User: The target is a DUF1918 domain-containing protein from a Microthrixaceae bacterium.

Target sequence: MASESAPSTFKAHQKVVAAVDLPDVPAGTRGKVMMRTGFSWIRYRVRFDNGVEVPWLDDRHLVAVGEYEAPAEEAGEPTGAGA

Starting nanobody, numbered sequentially: EVKLVESGGGLVQPGGSLRLSCAASGSTVSDNPMGWYRQTPGKQRDLVADINYGGKTDYGDSVKGRFTISRDNTKNTVYLQMNSLKPEDTAVYYCYGIFEGFKEYWGQGTQVTVSS

Here is the predicted structure of the unmutated complex.
Amino acid sequence: MASESAPSTFKAHQKVVAAVDLPDVPAGTRGKVMMRTGFSWIRYRVRFDNGVEVPWLDDRHLVAVGEYEAPAEEAGEPTGAGA
Amino acid sequence: EVKLVESGGGLVQPGGSLRLSCAASGSTVSDNPMGWYRQTPGKQRDLVADINYGGKTDYGDSVKGRFTISRDNTKNTVYLQMNSLKPEDTAVYYCYGIFEGFKEYWGQGTQVTVSS
């Protein structure tokens, strides 16, 4: 399931991951969709596991749990490269 | 400080047109979501139209095809062109913008009244 993908849409209460750094929320932090709104541009309020809520997020800021890929690893061989 | 000022509201007959303006200061409109909500007495604010982070527009079903949102970066202003106005479009229209990360900014609102 790695080819081209349509923009993701998330359900209320779905678990998601920050795809990029957000204010006080590092990329990779898990969270839950608290609210969604919009017509063709769907945006979300997400409560992250670190207690921060961020509004106005969309599919450029979020990915589904399990679809998050950390940025290319820093110096060192990635050892957690798995499915 | 970020400040949003609406103008262009007024009284118009059904079928008429109005153009609302939202002038921003303290930040630029070019890279940030901006748009319009409206509110009738006793109800919550409803999304009318906006422009997202990537510059794409979004419209509510009840205004799609009649309203057009646009942005003029040289005047740091967002517009809402409202055509074919109906009595149910009567409301206070609020400009909003998302600046400085994910912070909401709101104007004071401008009244639009569509009445025969």

Advisor: All structures and binding effects discussed here are computed predictions, not laboratory measurements.

User: The first step edits the binder's Asn52 to Asp in CDR2 and Tyr96 to Trp in CDR3. Asn52 rests against target Trp41, and Tyr96 against target Trp56. What happens?

Advisor: Predicted affinity falls, and the starting design remains the incumbent. The variant cannot be placed reliably, so contacts offer no explanation.

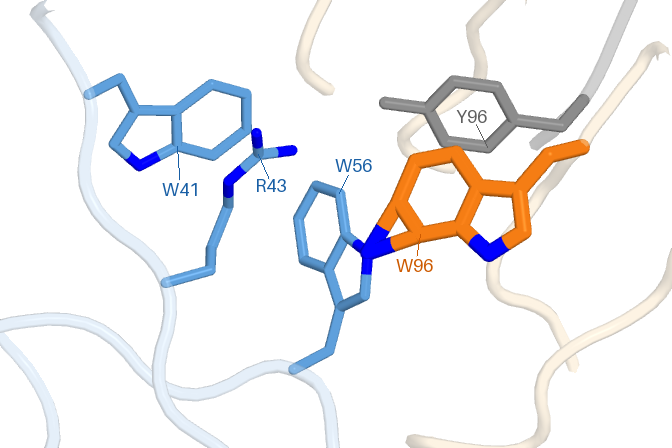
Tyr96 to Trp, old side chain gray and new orange, with target Trp41, Arg43 and Trp56 in blue. In every panel, a dashed line is a polar contact in that particular model; the text counts only contacts that most of the models share.

User: What about Tyr53 to Phe with Ile98 to Met? Tyr53 touches target Trp41, Arg60 and His61 and hydrogen-bonds to the backbone of Trp56, a residue Ile98 also contacts.

Advisor: This is a poorer predicted binder, with an uncertain position. Phe lacks a hydroxyl and Met is more flexible than Ile, but neither can be singled out.

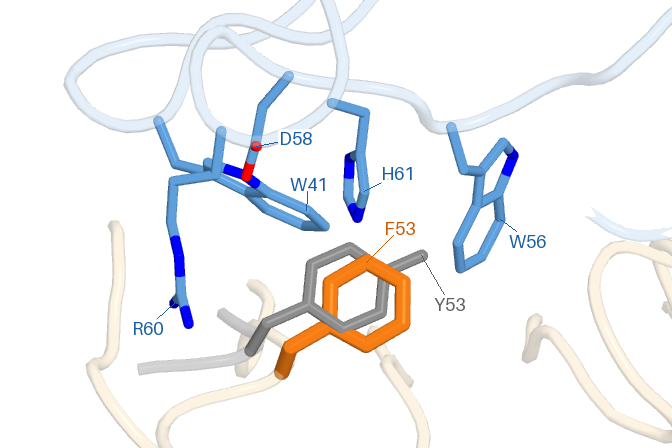
Tyr53 to Phe, with target Trp41, Trp56, Arg60 and His61.

User: And Tyr53 to Gln with Phe102 to Met? Phe102 lies against target Leu22, Pro23, Val54, Leu57 and His61.

Advisor: Predicted affinity is about the same, so the incumbent stays. Gln53 makes no lasting contact, while Met102 meets target Pro23, Val54, Trp56 and Leu57. Met may preserve enough hydrophobic contact there, and Tyr53 appears dispensable.

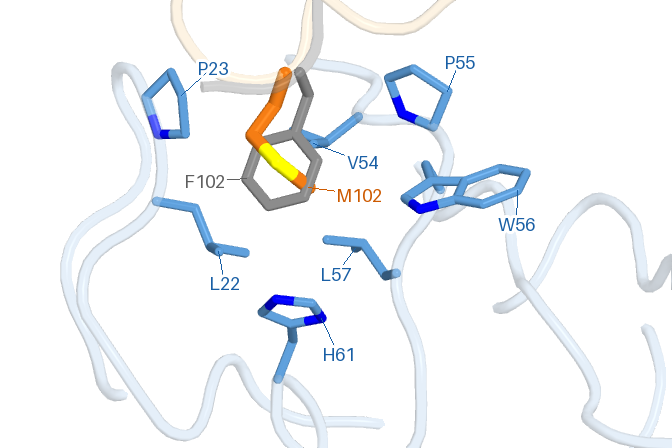
Phe102 to Met, with target Leu22, Pro23, Val54, Trp56 and Leu57.

User: Next come Thr57 to Tyr and Ile98 to Phe. Thr57 only grazes target Ser40, and Ile98 leans on target Trp56.

Advisor: The pair is expected to reduce affinity. No dependable complex emerges, so crowding by the added rings is only a guess.

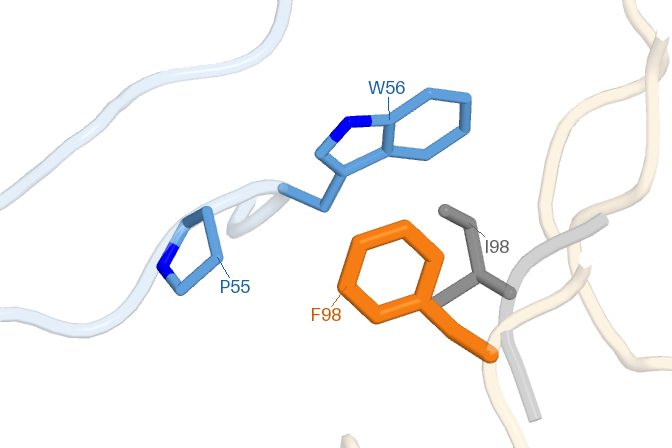
Ile98 to Phe, with target Pro55 and Trp56.

User: How about Asp58 to Phe with Ile98 to Asp? The binder's Asp58 nestles against target Phe39, Ser40 and Trp41, hydrogen-bonding to the backbone of each and to the Ser40 side chain.

Advisor: Predicted affinity falls sharply, and the binding mode is unresolved. Phe cannot reproduce those hydrogen bonds, and Asp98 would put a charge where a hydrocarbon met target Trp56. Either could be costly.

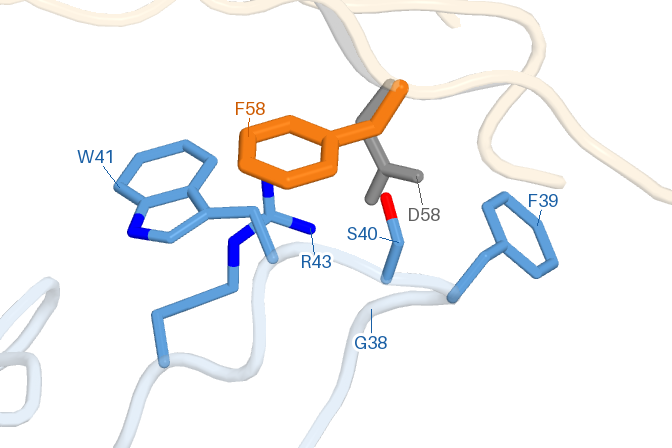
Asp58 to Phe, overlaid on the earlier pose, with target Phe39, Ser40 and Trp41.

User: Suppose Tyr53 to Val accompanies Tyr96 to Trp, changing two binder tyrosines that meet target Trp56.

Advisor: Predicted affinity is lower, with no trustworthy placement. Trp96 has now appeared in two losing variants, though never alone.

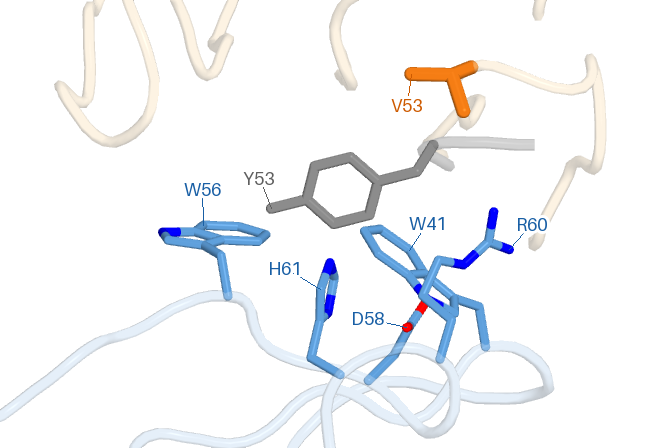
Tyr53 to Val, overlaid on the earlier pose, with target Trp41, Trp56, Arg60 and His61.

User: What of Tyr53 to Asn with Asp58 to Ile? Both original residues touch target Trp41 and hydrogen-bond to the target's backbone.

Advisor: That is a much poorer predicted binder, and its position is unclear. Since Gln53 was tolerated, losing the carboxylate at binder position 58 seems the likelier cause.

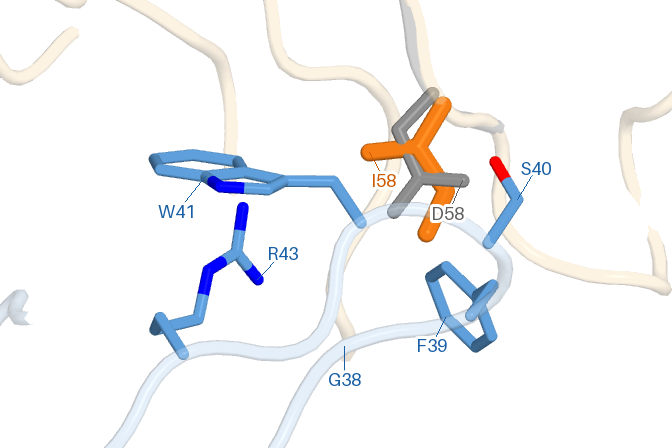
Asp58 to Ile, overlaid on the earlier pose, with target Phe39, Ser40 and Trp41.

User: Now take Asp50 to Trp, Asp58 to Glu and Tyr96 to Thr. Asp50 touches target Trp41 and forms a salt bridge with Arg43. Asp58 holds the target's Phe39 loop, and Tyr96 meets its Trp56.

Advisor: Together they are expected to reduce affinity greatly. Without a reliable structure, the bulk at 50, the longer acid and the lost ring at 96 all remain suspects.

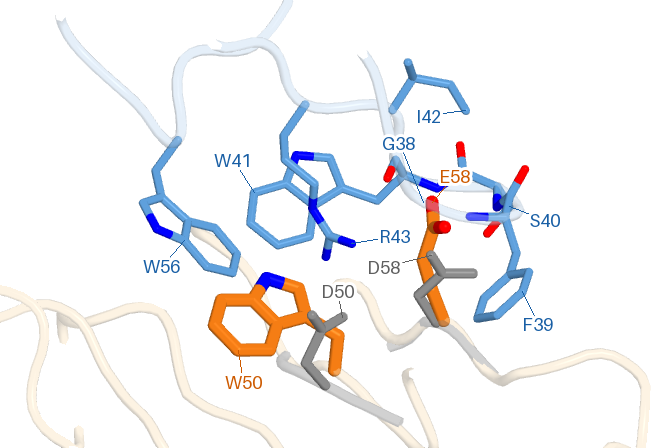
Asp58 to Glu and Asp50 to Trp, overlaid on the earlier pose, with target Phe39, Ser40, Trp41 and Arg43.

User: And Asp50 to Val with Tyr53 to Glu? These replace the partner of target Arg43 and the ring beside target Arg60 and His61.

Advisor: Predicted affinity hardly moves, and the incumbent stands. Val50 sits against target Trp41 and Trp56, while Glu53 finds no stable partner. Nonpolar contact with the tryptophans may offset the lost salt bridge.

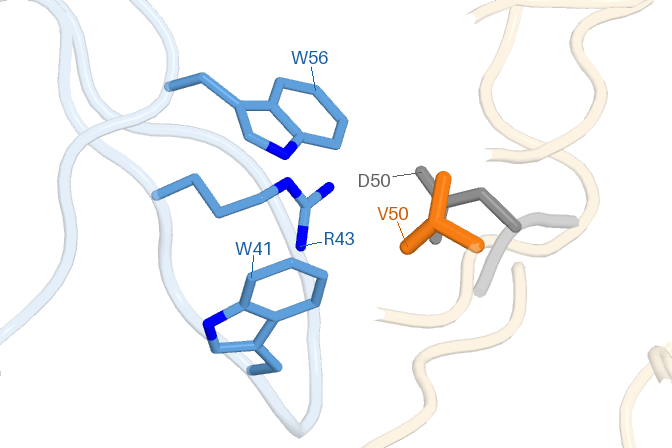
Asp50 to Val, with target Trp41, Arg43 and Trp56.

User: What about Asp58 to Glu with Phe102 to Leu? Asp58 bonds to the target's Phe39 loop, and Phe102 covers its patch around Val54.

Advisor: Predicted affinity falls, and the docking is uncertain. Glu keeps the charge but may reach too far for the loop's hydrogen bonds, although Leu102 could also contribute.

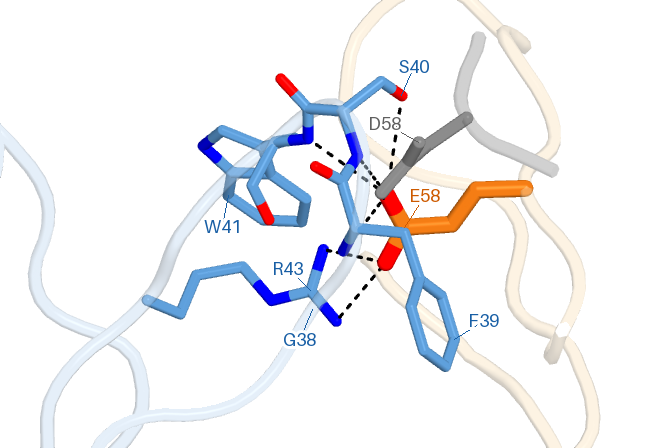
Asp58 to Glu, with target Phe39, Ser40 and Trp41.

User: Then Tyr53 to Phe with Phe102 to Tyr, where both original rings touch target His61?

Advisor: This is a poorer predicted binder, again without a credible placement. A hydroxyl may suit the hydrophobic patch badly, but Phe53 was also in an earlier losing pair.

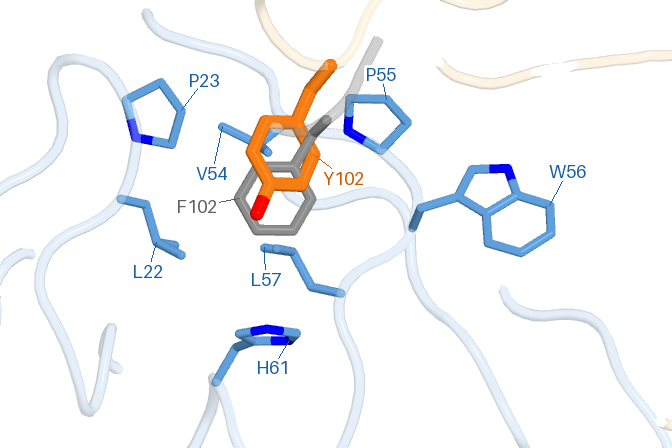
Phe102 to Tyr, with target Leu22, Pro23, Val54, Leu57 and His61.

User: Consider Asp50 to Pro with Tyr96 to Trp. Asp50 meets target Trp41 and Arg43, and Tyr96 meets target Trp56.

Advisor: Predicted affinity rises, and this becomes the incumbent. Pro50 fits against target Phe39, Trp41 and Trp56, and Trp96 keeps the Trp56 contact. Binder Asn52 gains a hydrogen bond to target Trp56, while Tyr53 loses its own. Proline's compact, nonpolar ring plausibly suits this aromatic cluster. Trp96 fared badly in variants retaining Asp50, so its value may depend on context.

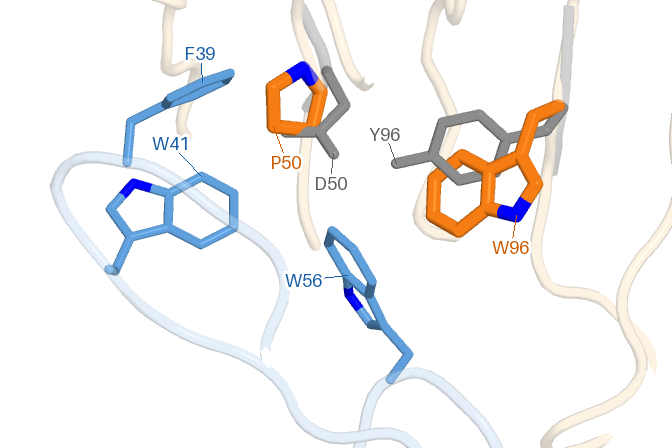
Asp50 to Pro and Tyr96 to Trp, the old binder overlaid on the new pose, with target Phe39, Trp41 and Trp56.

User: From there, what about Pro33 to Tyr in CDR1, Asn52 to Leu and Asp58 to Tyr? Pro33 now touches target Trp56, Asn52 meets target Trp41 and Trp56, and Asp58 still bonds to the target's loop.

Advisor: Predicted affinity is far lower, with no well-defined complex. Losing the hydrogen bonds of Asn52 and Asp58 is a plausible cause, as is the bulk of Tyr33.

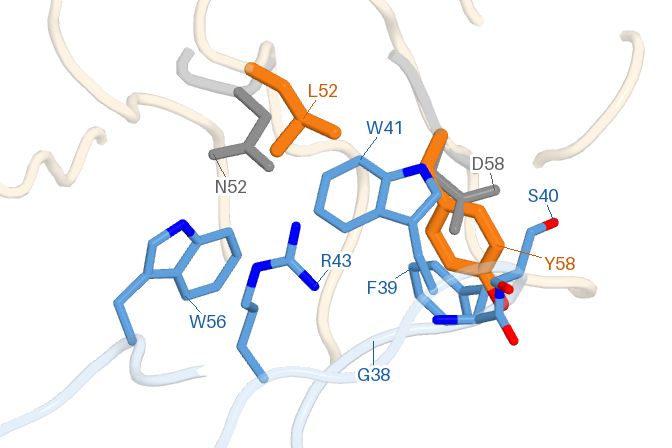
Asp58 to Tyr and Asn52 to Leu, overlaid on the earlier pose, with target Phe39, Ser40, Trp41 and Trp56.

User: And Asn32 to Arg with Asn52 to Asp? Asn32 has no persistent contact, while Asn52 touches target Trp41 and hydrogen-bonds to Trp56.

Advisor: These are expected to enhance affinity, and both join the incumbent. Asp52 keeps those contacts and adds a salt bridge to target Arg43, while Arg32 stays free. The bridge is the likely gain, though it is not isolated. In the first step Asp50 was still present, so the two acids may have competed or repelled each other.

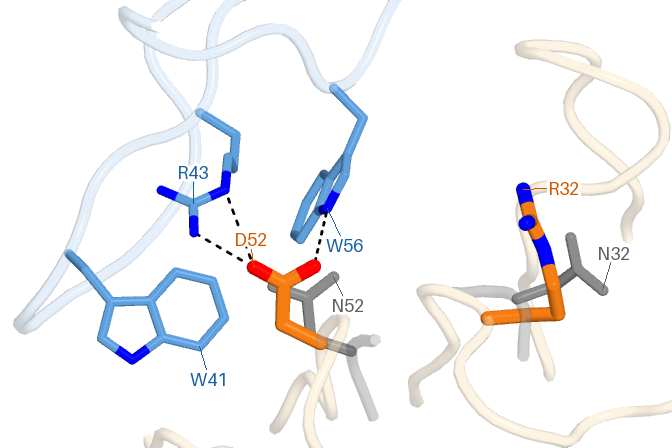
Asn52 to Asp and Asn32 to Arg, with target Trp41, Arg43 and Trp56.

User: What about Ser30 to Arg, Gly54 to Asn and Gly101 to Leu? None of these binder residues consistently touches the target.

Advisor: Predicted affinity is essentially unchanged, and the edits are dropped. Leu101 just brushes target Pro23 and the other two remain unengaged, so they probably add little.

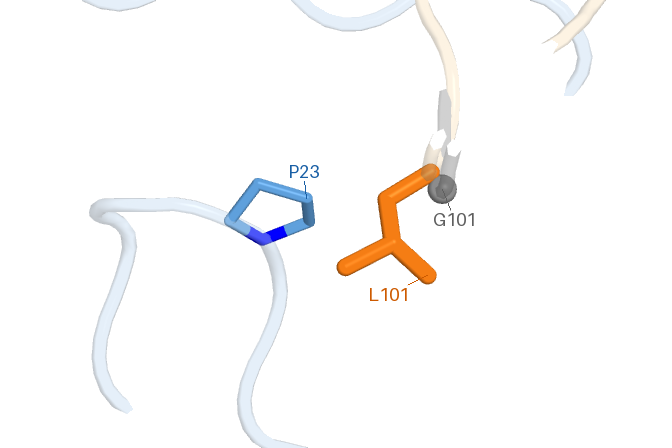
Gly101 to Leu, with target Pro23.

User: And Gly101 to Leu with Lys103 to Arg, another binder position lacking a regular partner?

Advisor: The incumbent stays, as predicted affinity is again similar. Leu101 now rests on target Pro23, but this contact may be too peripheral to matter. Arg103 remains free.

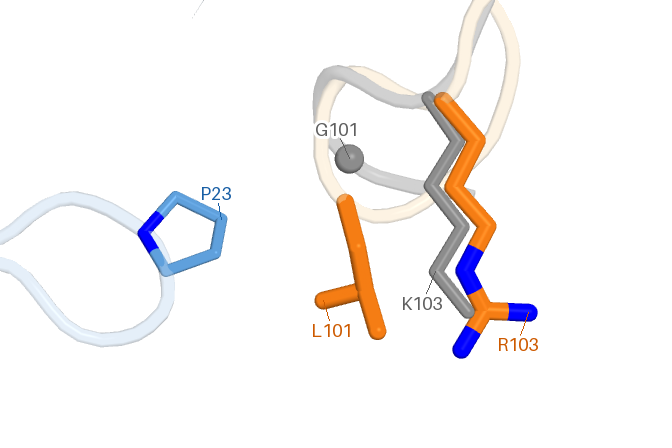
Gly101 to Leu and Lys103 to Arg, with target Pro23.

User: How do Tyr59 to Phe and Ile98 to Val fare? Tyr59 skims target Phe39, and Ile98 contacts target Pro55 and Trp56.

Advisor: They leave predicted affinity about level and are not kept. Phe59 still skims target Phe39, and Val98 only just reaches Trp56. The contact lost by shortening Ile98 seems to count for little.

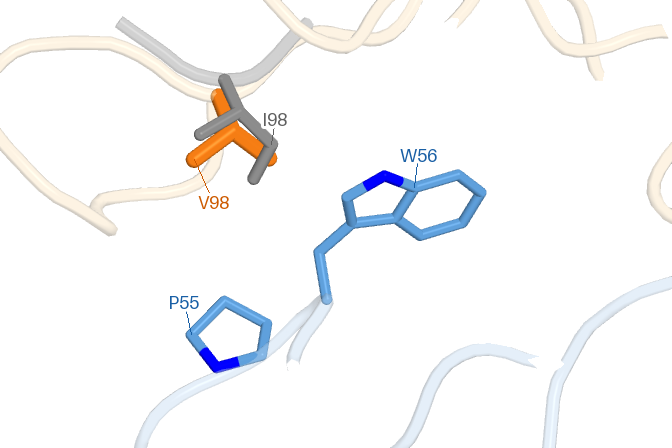
Ile98 to Val, with target Pro55 and Trp56.

User: Take Ile98 to Leu, Glu100 to Pro and Lys103 to Arg. Only Ile98 holds target contacts, at Pro55 and Trp56.

Advisor: This is a better predicted binder, and all three enter the incumbent. Leu98 lies against target Trp56, while Pro100 and Arg103 make no sustained contact. The contacts do not explain the gain. Leu may fit better, or proline may stiffen CDR3.

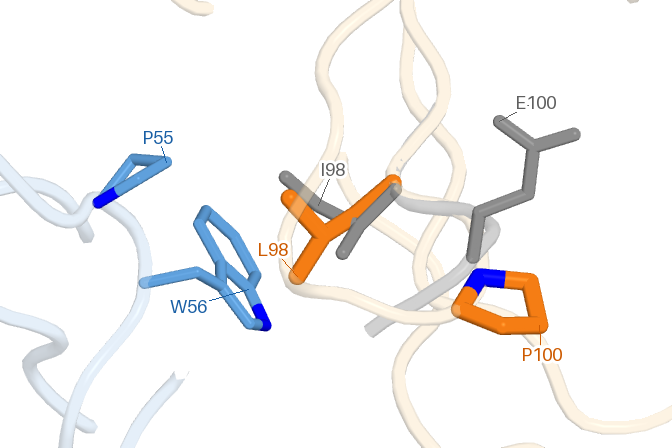
Ile98 to Leu and Glu100 to Pro, with target Pro55 and Trp56.

User: What about Pro50 to Tyr with Lys56 to Tyr? Pro50 touches target Phe39, Trp41 and Trp56. Binder Lys56 lies on target Trp41, near the like-charged Arg43.

Advisor: Predicted affinity falls, so the incumbent stays. Tyr50 keeps target Phe39 and Trp56 but loses Trp41, which Tyr56 does touch. Binder Asp52 also loses contact with Trp41, and Asp58 its hydrogen bond to that residue's backbone. The larger rings may displace the loop, outweighing any relief of charge repulsion.

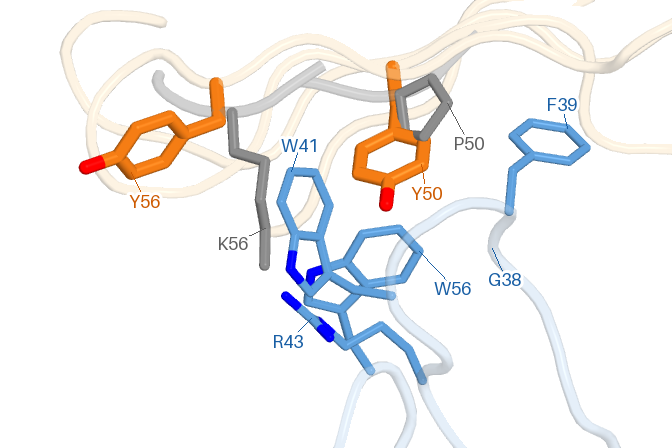
Pro50 to Tyr and Lys56 to Tyr, with target Phe39, Trp41, Arg43 and Trp56.

User: Which design is best overall, and what does this target want?

Advisor: The incumbent is a far better predicted binder than the start, with a confidently modelled interface. It carries Asn32 to Arg, Asp50 to Pro, Asn52 to Asp, Tyr96 to Trp, Ile98 to Leu, Glu100 to Pro and Lys103 to Arg.

Final sequence: EVKLVESGGGLVQPGGSLRLSCAASGSTVSDRPMGWYRQTPGKQRDLVAPIDYGGKTDYGDSVKGRFTISRDNTKNTVYLQMNSLKPEDTAVYYCWGLFPGFREYWGQGTQVTVSS

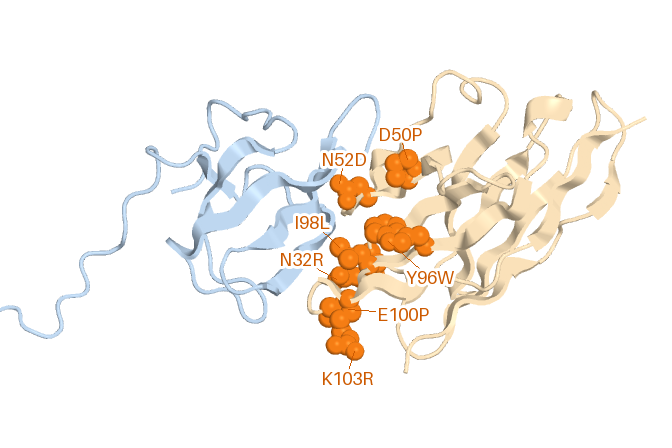
The final complex, target pale blue and binder pale orange, with side chains that differ from the start as orange spheres.

The predictions favor Asp at binder position 58, hydrogen-bonding to the target's loop from Phe39 to Trp41. Every variant replacing it fared worse, though each carried other edits. They also favor compact, nonpolar Pro50 among target Phe39, Trp41 and Trp56, with Asp52 pairing with target Arg43.

Target Trp56 takes hydrophobic partners, here binder Pro33, Trp96 and Leu98. Binder Phe102 covers the target patch around Leu22, Pro23, Val54 and Leu57, and binder Glu104 forms a salt bridge with target Arg45.

The predictions argue against large rings at binder position 50, acids at both 50 and 52, and, above all, replacing binder Asp58, even with Glu.